The binder, a minibinder of 83 residues, covers a strand-rich face of its target, glycine cleavage system H protein 2 from Aquifex aeolicus, along with the loops beside it. Structures and outcomes alike are computed: a verdict on binding reflects how good the interface is predicted to be, and no experiment stands behind it.

Target sequence: MAEKVEEYRGCVIPKDLYYDIENQVWFKVNEDGTVTVGVTDIGQARAGKIINIRIKPPGKYVKKGKPVASLESGKWAGPVPADIEGEVVERNEKLFDKPDLINEDPYGEGWIAKLKPANLERDLQDLVTGEEAVQKLKEYIEREDVNCGEERAQISKKFYK
Starting binder sequence: MSEARRAEMEEVAREIIDDIIDEMIEFYRDGGVSDEEAFLELLEGKLAFRVHKAFEDEDEDELDELVEEYKDVLRRRARRRIQ

The two are predicted to dock like this:
């Protein structure tokens, strides 16, 4: 049986998500048509411990390419772009007290926001998924010399189902 | 926006700038970033984050303009601390 995730240099890469490779953002298309947004295991490894977050509130419309959130770590601060244009319908308020859930469980409890897309098919065309995403993310890991650590990968795989 | 509110926001932005530099100057001196420009860009990212956090009730375009205006102040003060 094929694994649901790929691991490379300790970084966990789910095969069923859509990715913005350069910004290290993942998107999960939910059964109800909403999209959940988060930062990849690769992105959290590069950023270091997240110490603060801003997330657009429910009801806010976010144009494609504008931030749905922004993050601060000790060595980085920057936006989480909304590659999927739409209305914020839910945000992960646990992150206001425990922003490092993004580091601990980037694909699970570290989710950031949920959007109702204005035009999902259009926006997905600019993202990659499946084996193409795995290959491009491995190339990114090599190019940026990222290492997420083996112990970390075991924890991430445990929580991603 | 009133002149008094704008002046208040500018004062807070200057305080944020000094706080960011105080927090990060040793990280730079210890070789935590590759060069001065990378350090300044890192500080600019923190300025943007913290100004928007401090004034969440204000118009985002107004805050973007405030941040852009204060990047030169940030860079000048950071450079003086780098020596």
């Amino acid at each position: 049986m094929a694994e649901k995730v790929e691991e490379y240099r300790g970084c966990v890469i789910p095969k069923d998500l859509y990715y913005d490779i350069e910004n290290q953002v993942w998107f999960k298309v939910n059964e109800d048509g909403t999209v959940t947004v988060g930062v990849t295991d690769i992105g959290q490894a590069r950023a270091g411990k997240i110490i603060n977050i801003r997330i657009k509130p429910p009801g806010k419309y976010v144009k494609k390419g504008k931030p749905v959130a922004s993050l601060e770590s000790g060595k980085w601060a920057g936006p989480v772009p909304a590659d999927i244009e739409g209305e914020v319908v839910e945000r992960n308020e646990k992150l206001f007290d425990k922003p490092d859930l993004i580091n601990e469980d980037p694909y699970g409890e570290g989710w950031i926001a949920k959007l109702k897309p204005a035009n999902l098919e259009r926006d997905l065309q600019d993202l990659v998924t499946g084996e193409e995403a795995v290959q491009k993310l491995k190339e990114y890991i090599e190019r940026e010399d990222v290492n997420c650590g083996e112990e970390r990968a075991q924890i991430s795989k445990k929580f991603y189902k | 926006m009133s002149e008094a509110r704008r002046a208040e926001m500018e004062e807070v932005a200057r305080e944020i700038i000094d706080d960011i530099i105080d927090e990060m100057i040793e990280f730079y001196r210890d070789g935590g970033v590759s060069d001065e420009e990378a350090f300044l860009e890192l500080l600019e990212g923190k300025l943007a984050f913290r100004v928007h956090k401090a004034f969440e009730d204000e118009d985002e375009d107004e805050l973007d303009e405030l941040v852009e205006e204060y990047k030169d102040v940030l860079r000048r003060r950071a450079r003086r601390r780098i020596q």

The covered surface is mixed. Target residues Asn52, Ile53 and Arg54 lie on one strand, Ser70, Leu71 and Glu72 on another, and Lys56, Ser73 and Lys75 in loops. Binder helix 2 supplies most of the contacts. Its Phe49 lies across both strands, Lys46 and Arg50 form salt bridges with Glu72, His52 packs against Arg54, and Lys53 hydrogen-bonds to Asn52. Leu42, also in helix 2, and Phe27 in helix 1 rest on Lys75, while Glu60 in helix 3 pairs with Lys56.

### Variant 1: positions 42, 49 and 60

The edits are leucine 42 to glutamine, phenylalanine 49 to leucine, and glutamate 60 to glycine. Predicted binding is weaker, and the running best is unchanged. In the running best, Leu42 covers target Lys75, Phe49 spans both strands, and Glu60 pairs with target Lys56. The variant has no dependable modelled placement, so its new contacts cannot be read. Glycine has no charge to offer Lys56, which may contribute, but the three edits cannot be separated.

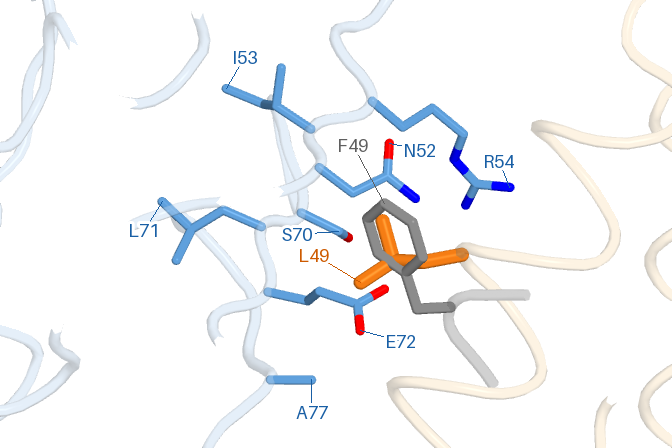
Phenylalanine 49 to leucine near target Asn52, Arg54, Leu71 and Glu72, with the old side chain gray, the new one orange and the target blue. Only one of the repeated predictions is pictured each time, with dashes for its possible hydrogen bonds; the discussion ignores those that don't recur across predictions.

### Variant 2: positions 49 and 53

Here phenylalanine 49 to leucine is paired with lysine 53 to tyrosine, both in helix 2. The variant is predicted to bind more weakly, so it is not carried forward. Lys53 had hydrogen-bonded to target Asn52 and packed against Arg54. Tyrosine removes the positive charge and adds an aromatic ring; whether this or the edit at 49 matters more is unclear, as the pose is again unreliable.

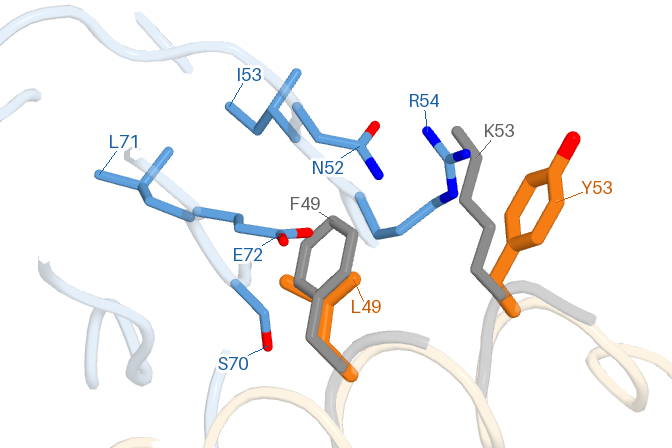
Phenylalanine 49 to leucine and lysine 53 to tyrosine, with target Asn52, Arg54, Leu71 and Glu72.

### Variant 3: positions 49, 53 and 56

This variant combines phenylalanine 49 to arginine, lysine 53 to isoleucine, and glutamate 56 to asparagine. Predicted affinity is lower, and the running best stands. Phe49 had broad contacts, Lys53 held Asn52, and Glu56, in the loop after helix 2, only grazed target Arg54. Arginine places a charge where a nonpolar side chain had packed, a plausible part of the loss. No trustworthy pose shows what replaces the old contacts.

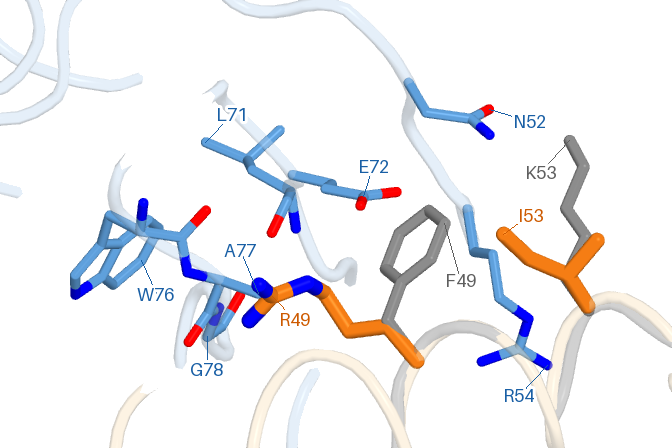
Phenylalanine 49 to arginine and lysine 53 to isoleucine, laid onto the earlier design's pose, near target Asn52, Arg54, Leu71 and Trp76.

### Variant 4: positions 50 and 52

Arginine 50 to asparagine and histidine 52 to methionine are made together in helix 2. Predicted binding is weaker, and the running best is kept. Arg50 had formed a salt bridge with target Glu72, while His52 packed on target Arg54. Asparagine is neutral and cannot restore that salt bridge, a likely contributor, though the edit at 52 may also count. The model does not settle on a clear interface.

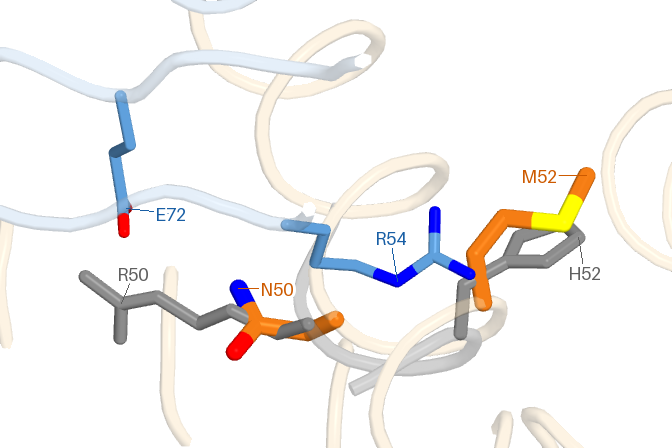
Arginine 50 to asparagine and histidine 52 to methionine, with target Glu72 and Arg54.

### Variant 5: positions 45 and 70

Glycine 45 to alanine, in helix 2, comes with tyrosine 70 to methionine, in helix 3. The variant is predicted to bind more tightly and becomes the running best. Gly45 had only grazed target Ala77; Ala45 packs against it, and nearby Leu42 now also reaches target Trp76. Position 70 has no steady target contact before or after. The added methyl group at 45 probably helps by filling space, although the edits were not tested apart.

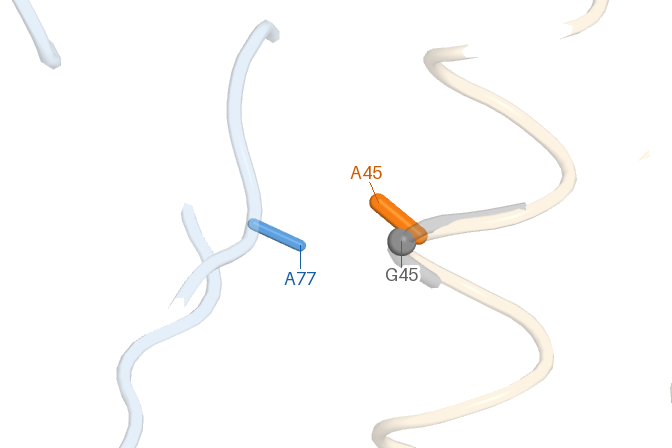
Glycine 45 to alanine beside target Ala77.

### Variant 6: positions 46, 49 and 50

The edits are lysine 46 to phenylalanine, phenylalanine 49 to isoleucine, and arginine 50 to tyrosine. Predicted binding is much weaker, and the variant is set aside. Lys46 and Arg50 had both formed salt bridges with target Glu72, and Lys46 also hydrogen-bonded to the backbone of target Ser73. Both positive charges disappear at once, which probably leaves Glu72 without a partner. The pose is too uncertain to show more.

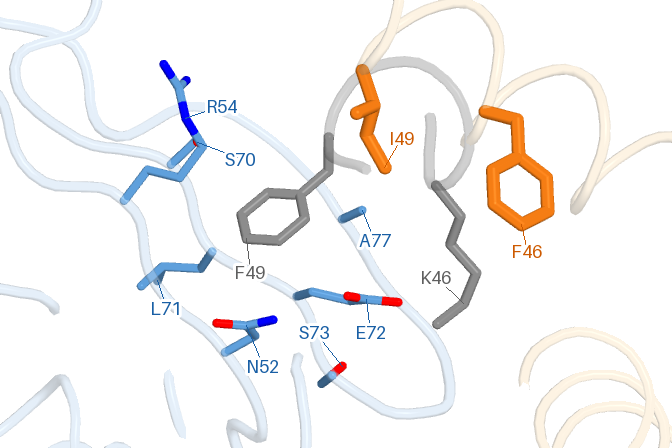
Lysine 46 to phenylalanine and phenylalanine 49 to isoleucine, laid onto the earlier design's pose, near target Glu72, Ser73 and Leu71.

### Variant 7: positions 45, 52 and 53

Alanine 45 to valine, histidine 52 to phenylalanine, and lysine 53 to leucine all fall in helix 2. Predicted affinity is much lower, leaving the running best in place. Ala45 had packed on target Ala77, His52 on Arg54, and Lys53 had hydrogen-bonded to Asn52 and to the backbone of Ile53. Leucine cannot make those hydrogen bonds through its side chain, one likely cost among three edits. The resulting interface is not modelled reliably.

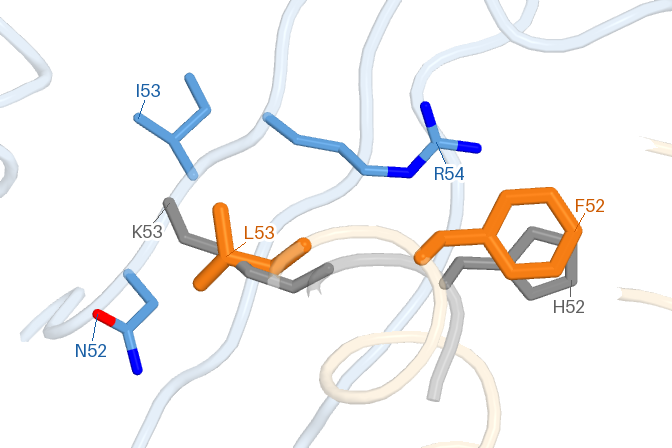
Histidine 52 to phenylalanine and lysine 53 to leucine, with target Asn52, Ile53 and Arg54.

### Variant 8: positions 53 and 61

Lysine 53 to isoleucine is joined by aspartate 61 to glutamate in helix 3. The variant is predicted to bind more weakly and is not adopted. Position 61 had no steady target contact and keeps its negative charge. Suspicion therefore falls on the lost hydrogen bonding of Lys53 to Asn52 and the Ile53 backbone, but the edits are not isolated and the pose is doubtful.

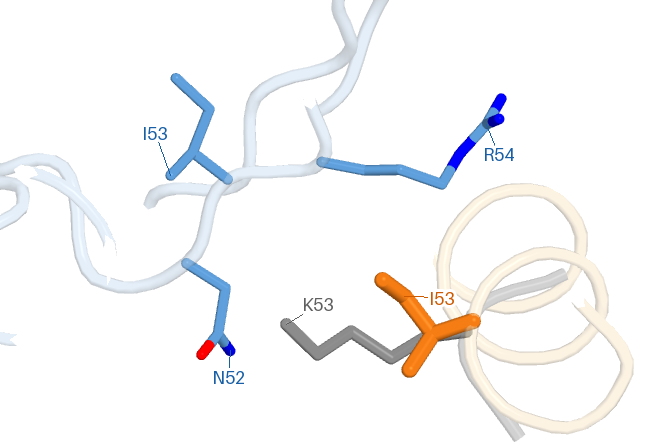
Lysine 53 to isoleucine, near target Asn52, Ile53 and Arg54.

### Variant 9: positions 49 and 60

Phenylalanine 49 to valine is combined with glutamate 60 to aspartate. Predicted binding is much stronger, and this is the new running best. Val49 touches less of the target than Phe49 did, packing on Ser70 alone. Asp60 instead forms salt bridges with target Arg54 and Lys56, where Glu60 had only brushed Lys56, and unedited Glu56 gains one with Arg91. These added charge pairs may explain the gain; the share due to valine is unknown.

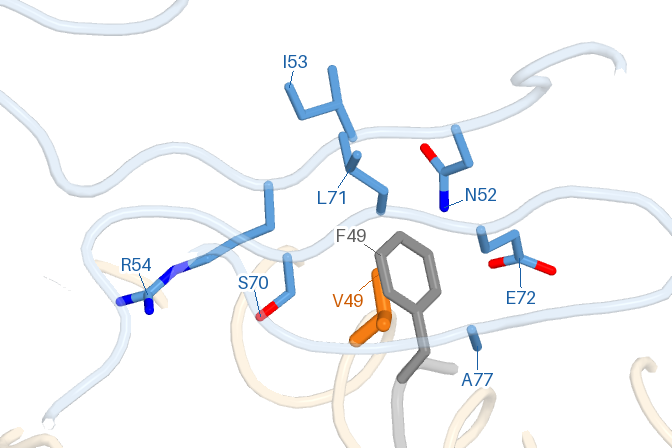
Phenylalanine 49 to valine, with target Ser70, Leu71, Asn52 and Arg54.

### Variant 10: positions 42 and 57

The edits are leucine 42 to alanine in helix 2 and aspartate 57 to alanine in the following loop. Predicted binding is much weaker, so the running best holds. Leu42 had packed on target Lys75 and Trp76; Ala42 merely grazes Ala77. Asp57 loses only a faint touch on Lys60. The binder shifts, bringing Met24 and Phe27 onto Lys75 but losing the Glu56 salt bridge with Arg91. Alanine is probably too small to replace leucine's nonpolar cover.

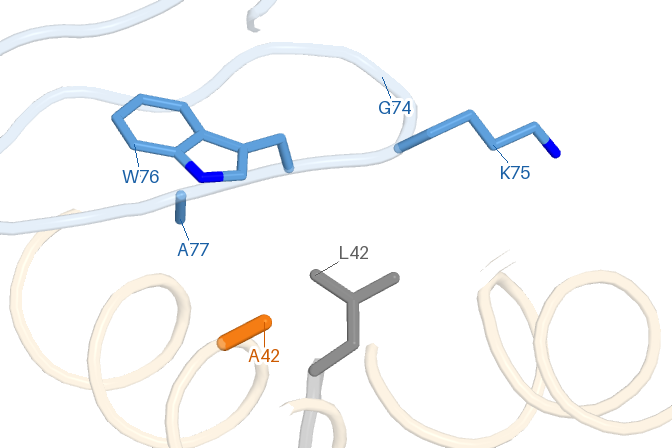
Leucine 42 to alanine, near target Lys75, Trp76 and Ala77.

### Variant 11: positions 6, 15 and 24

Three helix 1 edits come together: arginine 6 to tryptophan, glutamate 15 to glutamine, and methionine 24 to asparagine. Predicted affinity is higher, and the variant is carried forward. Positions 6 and 15 have no steady target contact, and residue 24 just brushes target Gly74 before and after. Phe27 regains packing on Lys75, but the contacts do not show which edit, if any, causes this.

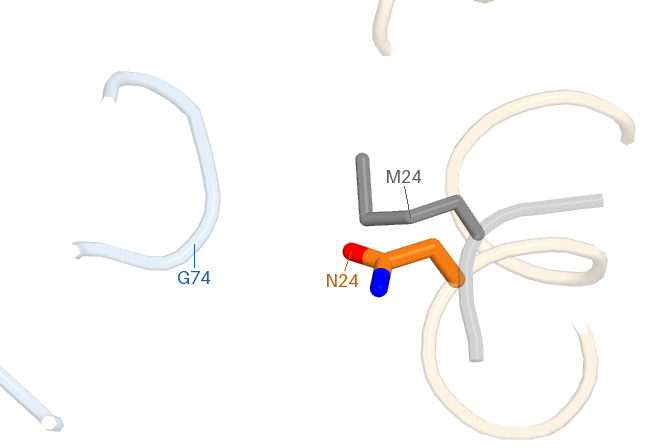
Methionine 24 to asparagine beside target Gly74.

### Variant 12: positions 1, 59 and 64

Methionine 1 to proline, aspartate 59 to glutamate, and aspartate 64 to asparagine are introduced together. Predicted binding is much weaker, and the running best remains. None of these residues had a steady target contact, and the variant lacks a dependable pose. The contacts therefore offer no explanation.

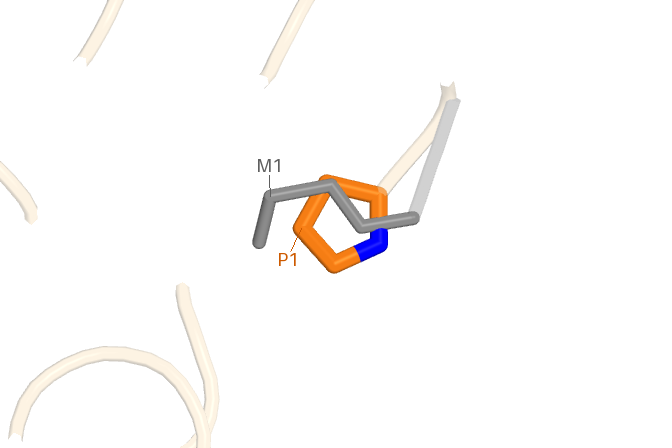
Methionine 1 to proline, laid onto the earlier design's pose, with no target residue close enough to draw.

### Variant 13: positions 58 and 59

In the loop before helix 3, glutamate 58 becomes valine and aspartate 59 becomes glutamate. The variant is predicted to bind more weakly and is dropped. Glu58 had lightly touched target Lys60; Val58 does not, while Glu59 takes up a similarly light touch. Unedited Glu56 also stops packing on target Pro57. That loss may matter, but these small changes explain the result only partly.

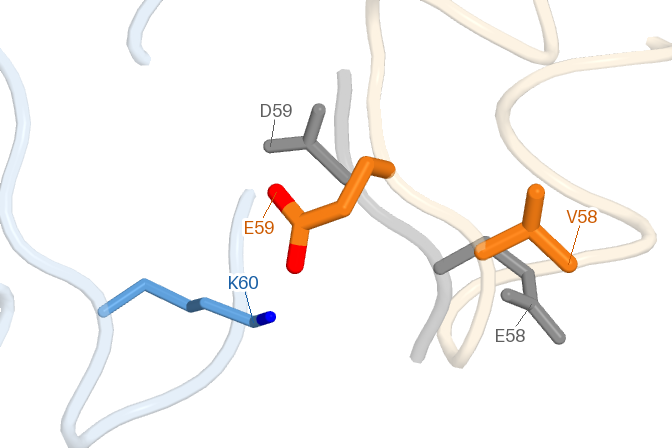
Glutamate 58 to valine and aspartate 59 to glutamate, near target Lys60.

### Variant 14: positions 53 and 72

Lysine 53 to isoleucine returns, now with aspartate 72 to proline in helix 3. Predicted affinity is much lower, and the running best is retained. Ile53 still packs on target Arg54, but both Lys53 hydrogen bonds are gone, as is the packing of Phe27 on Lys75 and Glu56 on Pro57. Position 72 does not touch the target, yet proline can disrupt a helix, so the drop cannot be assigned to position 53 alone.

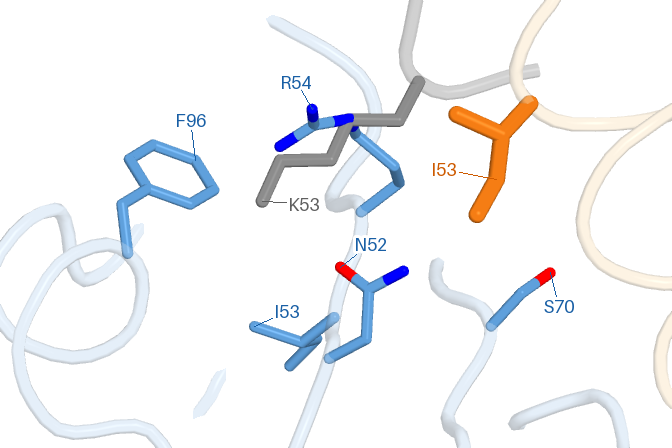
Lysine 53 to isoleucine, with target Asn52, Ile53, Arg54 and Phe96.

### Variant 15: positions 1, 26 and 53

Lysine 53 to isoleucine is accompanied by methionine 1 to proline and glutamate 26 to aspartate. Predicted binding is weaker, and nothing is carried forward. Ile53 packs on target Asn52, Ile53 and Arg54, but makes neither former hydrogen bond. Positions 1 and 26 lack steady target contacts. Nonpolar packing seems not to compensate for lysine's polar contacts, with the other edits a remaining uncertainty.

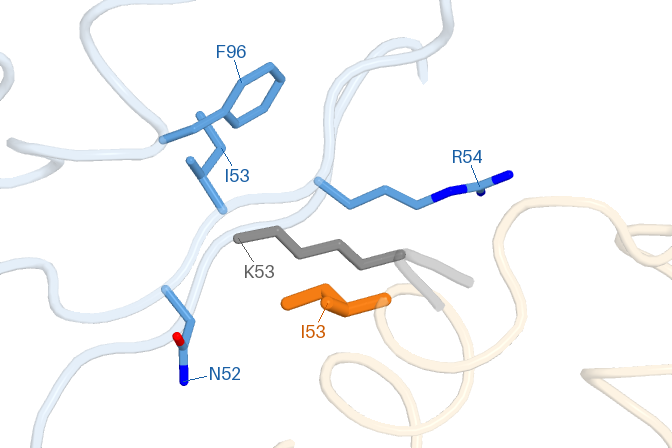
Lysine 53 to isoleucine, with target Asn52, Ile53, Arg54 and Phe96.

### Variant 16: positions 20, 22 and 25

In helix 1, isoleucine 20 becomes leucine, aspartate 22 becomes alanine, and isoleucine 25 becomes valine. The variant is predicted to bind more tightly and replaces the running best. Leu20 now lightly touches target Glu72, while positions 22 and 25 remain without steady contact. So slight a change at the interface does not account for the improvement.

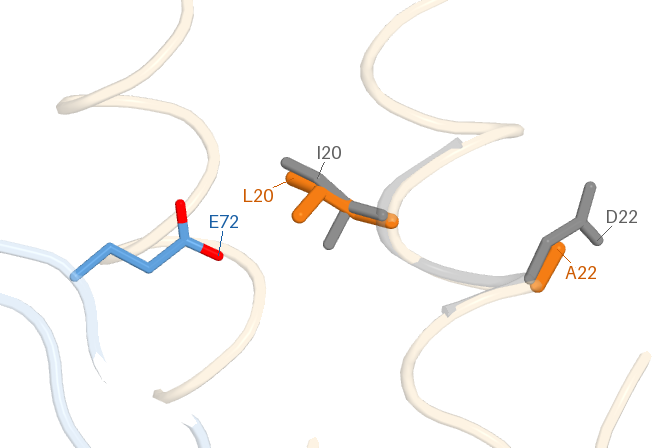
Isoleucine 20 to leucine and aspartate 22 to alanine, near target Glu72.

### Variant 17: positions 42, 45 and 60

The edits are leucine 42 to alanine, alanine 45 to threonine, and aspartate 60 to serine. Predicted binding is much weaker, and the running best is unchanged. Leu42 had packed on target Lys75 and Trp76, Ala45 on Ala77, and Asp60 had paired with Arg54 and Lys56. Serine is neutral, so the loss of those salt bridges is one probable cause. No reliable pose separates the three effects.

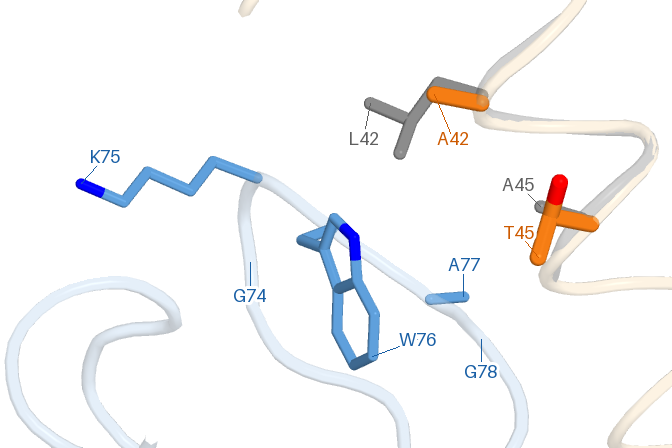
Leucine 42 to alanine and alanine 45 to threonine, laid onto the earlier design's pose, near target Lys75, Trp76 and Ala77.

### Variant 18: positions 19, 53 and 56

Aspartate 19 to asparagine, lysine 53 to alanine, and glutamate 56 to proline are combined. Predicted affinity is much lower, and the variant is rejected. Ala53 keeps packing on target Arg54 but loses the hydrogen bonds, and Pro56 loses both the Arg91 salt bridge and the packing on Pro57. Asp60 also loses its pairing with Arg54. Removing charged side chains beside target arginines probably hurts; position 19 has no steady contact.

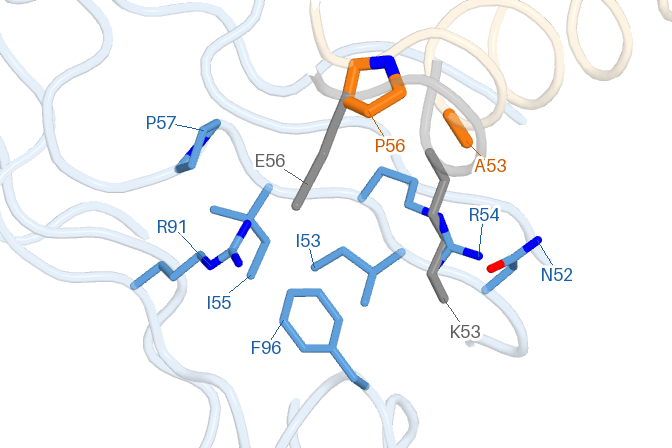
Lysine 53 to alanine and glutamate 56 to proline, with target Asn52, Arg54, Pro57 and Arg91.

### The overall best

The overall best is the design from variant 16, predicted to bind much more tightly than the starting design.

Final binder sequence: MSEARWAEMEEVARQIIDDLIAENVEFYRDGGVSDEEAFLELLEAKLAVRVHKAFEDEDDDELDELVEEMKDVLRRRARRRIQ

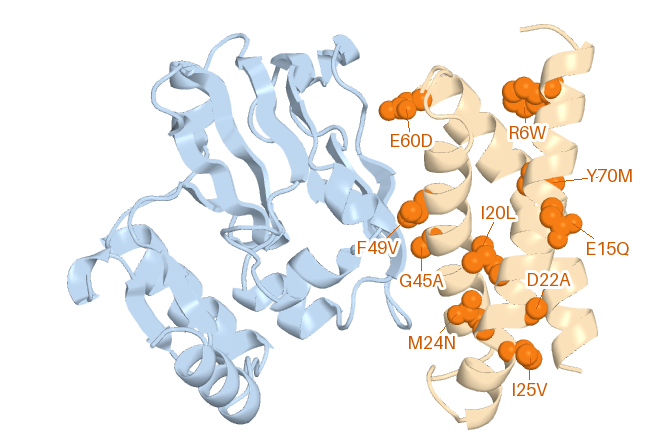
The whole final complex, with the target pale blue, the binder pale orange, and side chains that differ from the start as orange spheres.

### What this target wants from a binder

The predictions favor a helix 2 that mixes small nonpolar side chains with positive charge. Leucine suits position 42, over target Lys75 and Trp76; glutamine and alanine there appear only in weaker variants. Alanine suits position 45, against Ala77, while glycine, valine and threonine fare worse in combined edits. At 49, valine belongs to the best design despite its few contacts, and leucine, isoleucine and arginine do not replace phenylalanine successfully in the sets tried.

Lys46 and Arg50 are best kept positive to face Glu72, and His52 is best kept over Arg54. Lysine at 53 has the most consistent support: tyrosine, isoleucine, leucine and alanine all accompany weaker predicted binding, though never as single edits. Acids suit positions 56 and 60, facing Arg91, Arg54 and Lys56, with aspartate favored at 60.

What to avoid is stripping these charges or trimming Leu42. Edits far from the interface also deserve caution, since some accompany large predicted changes that the contacts cannot explain.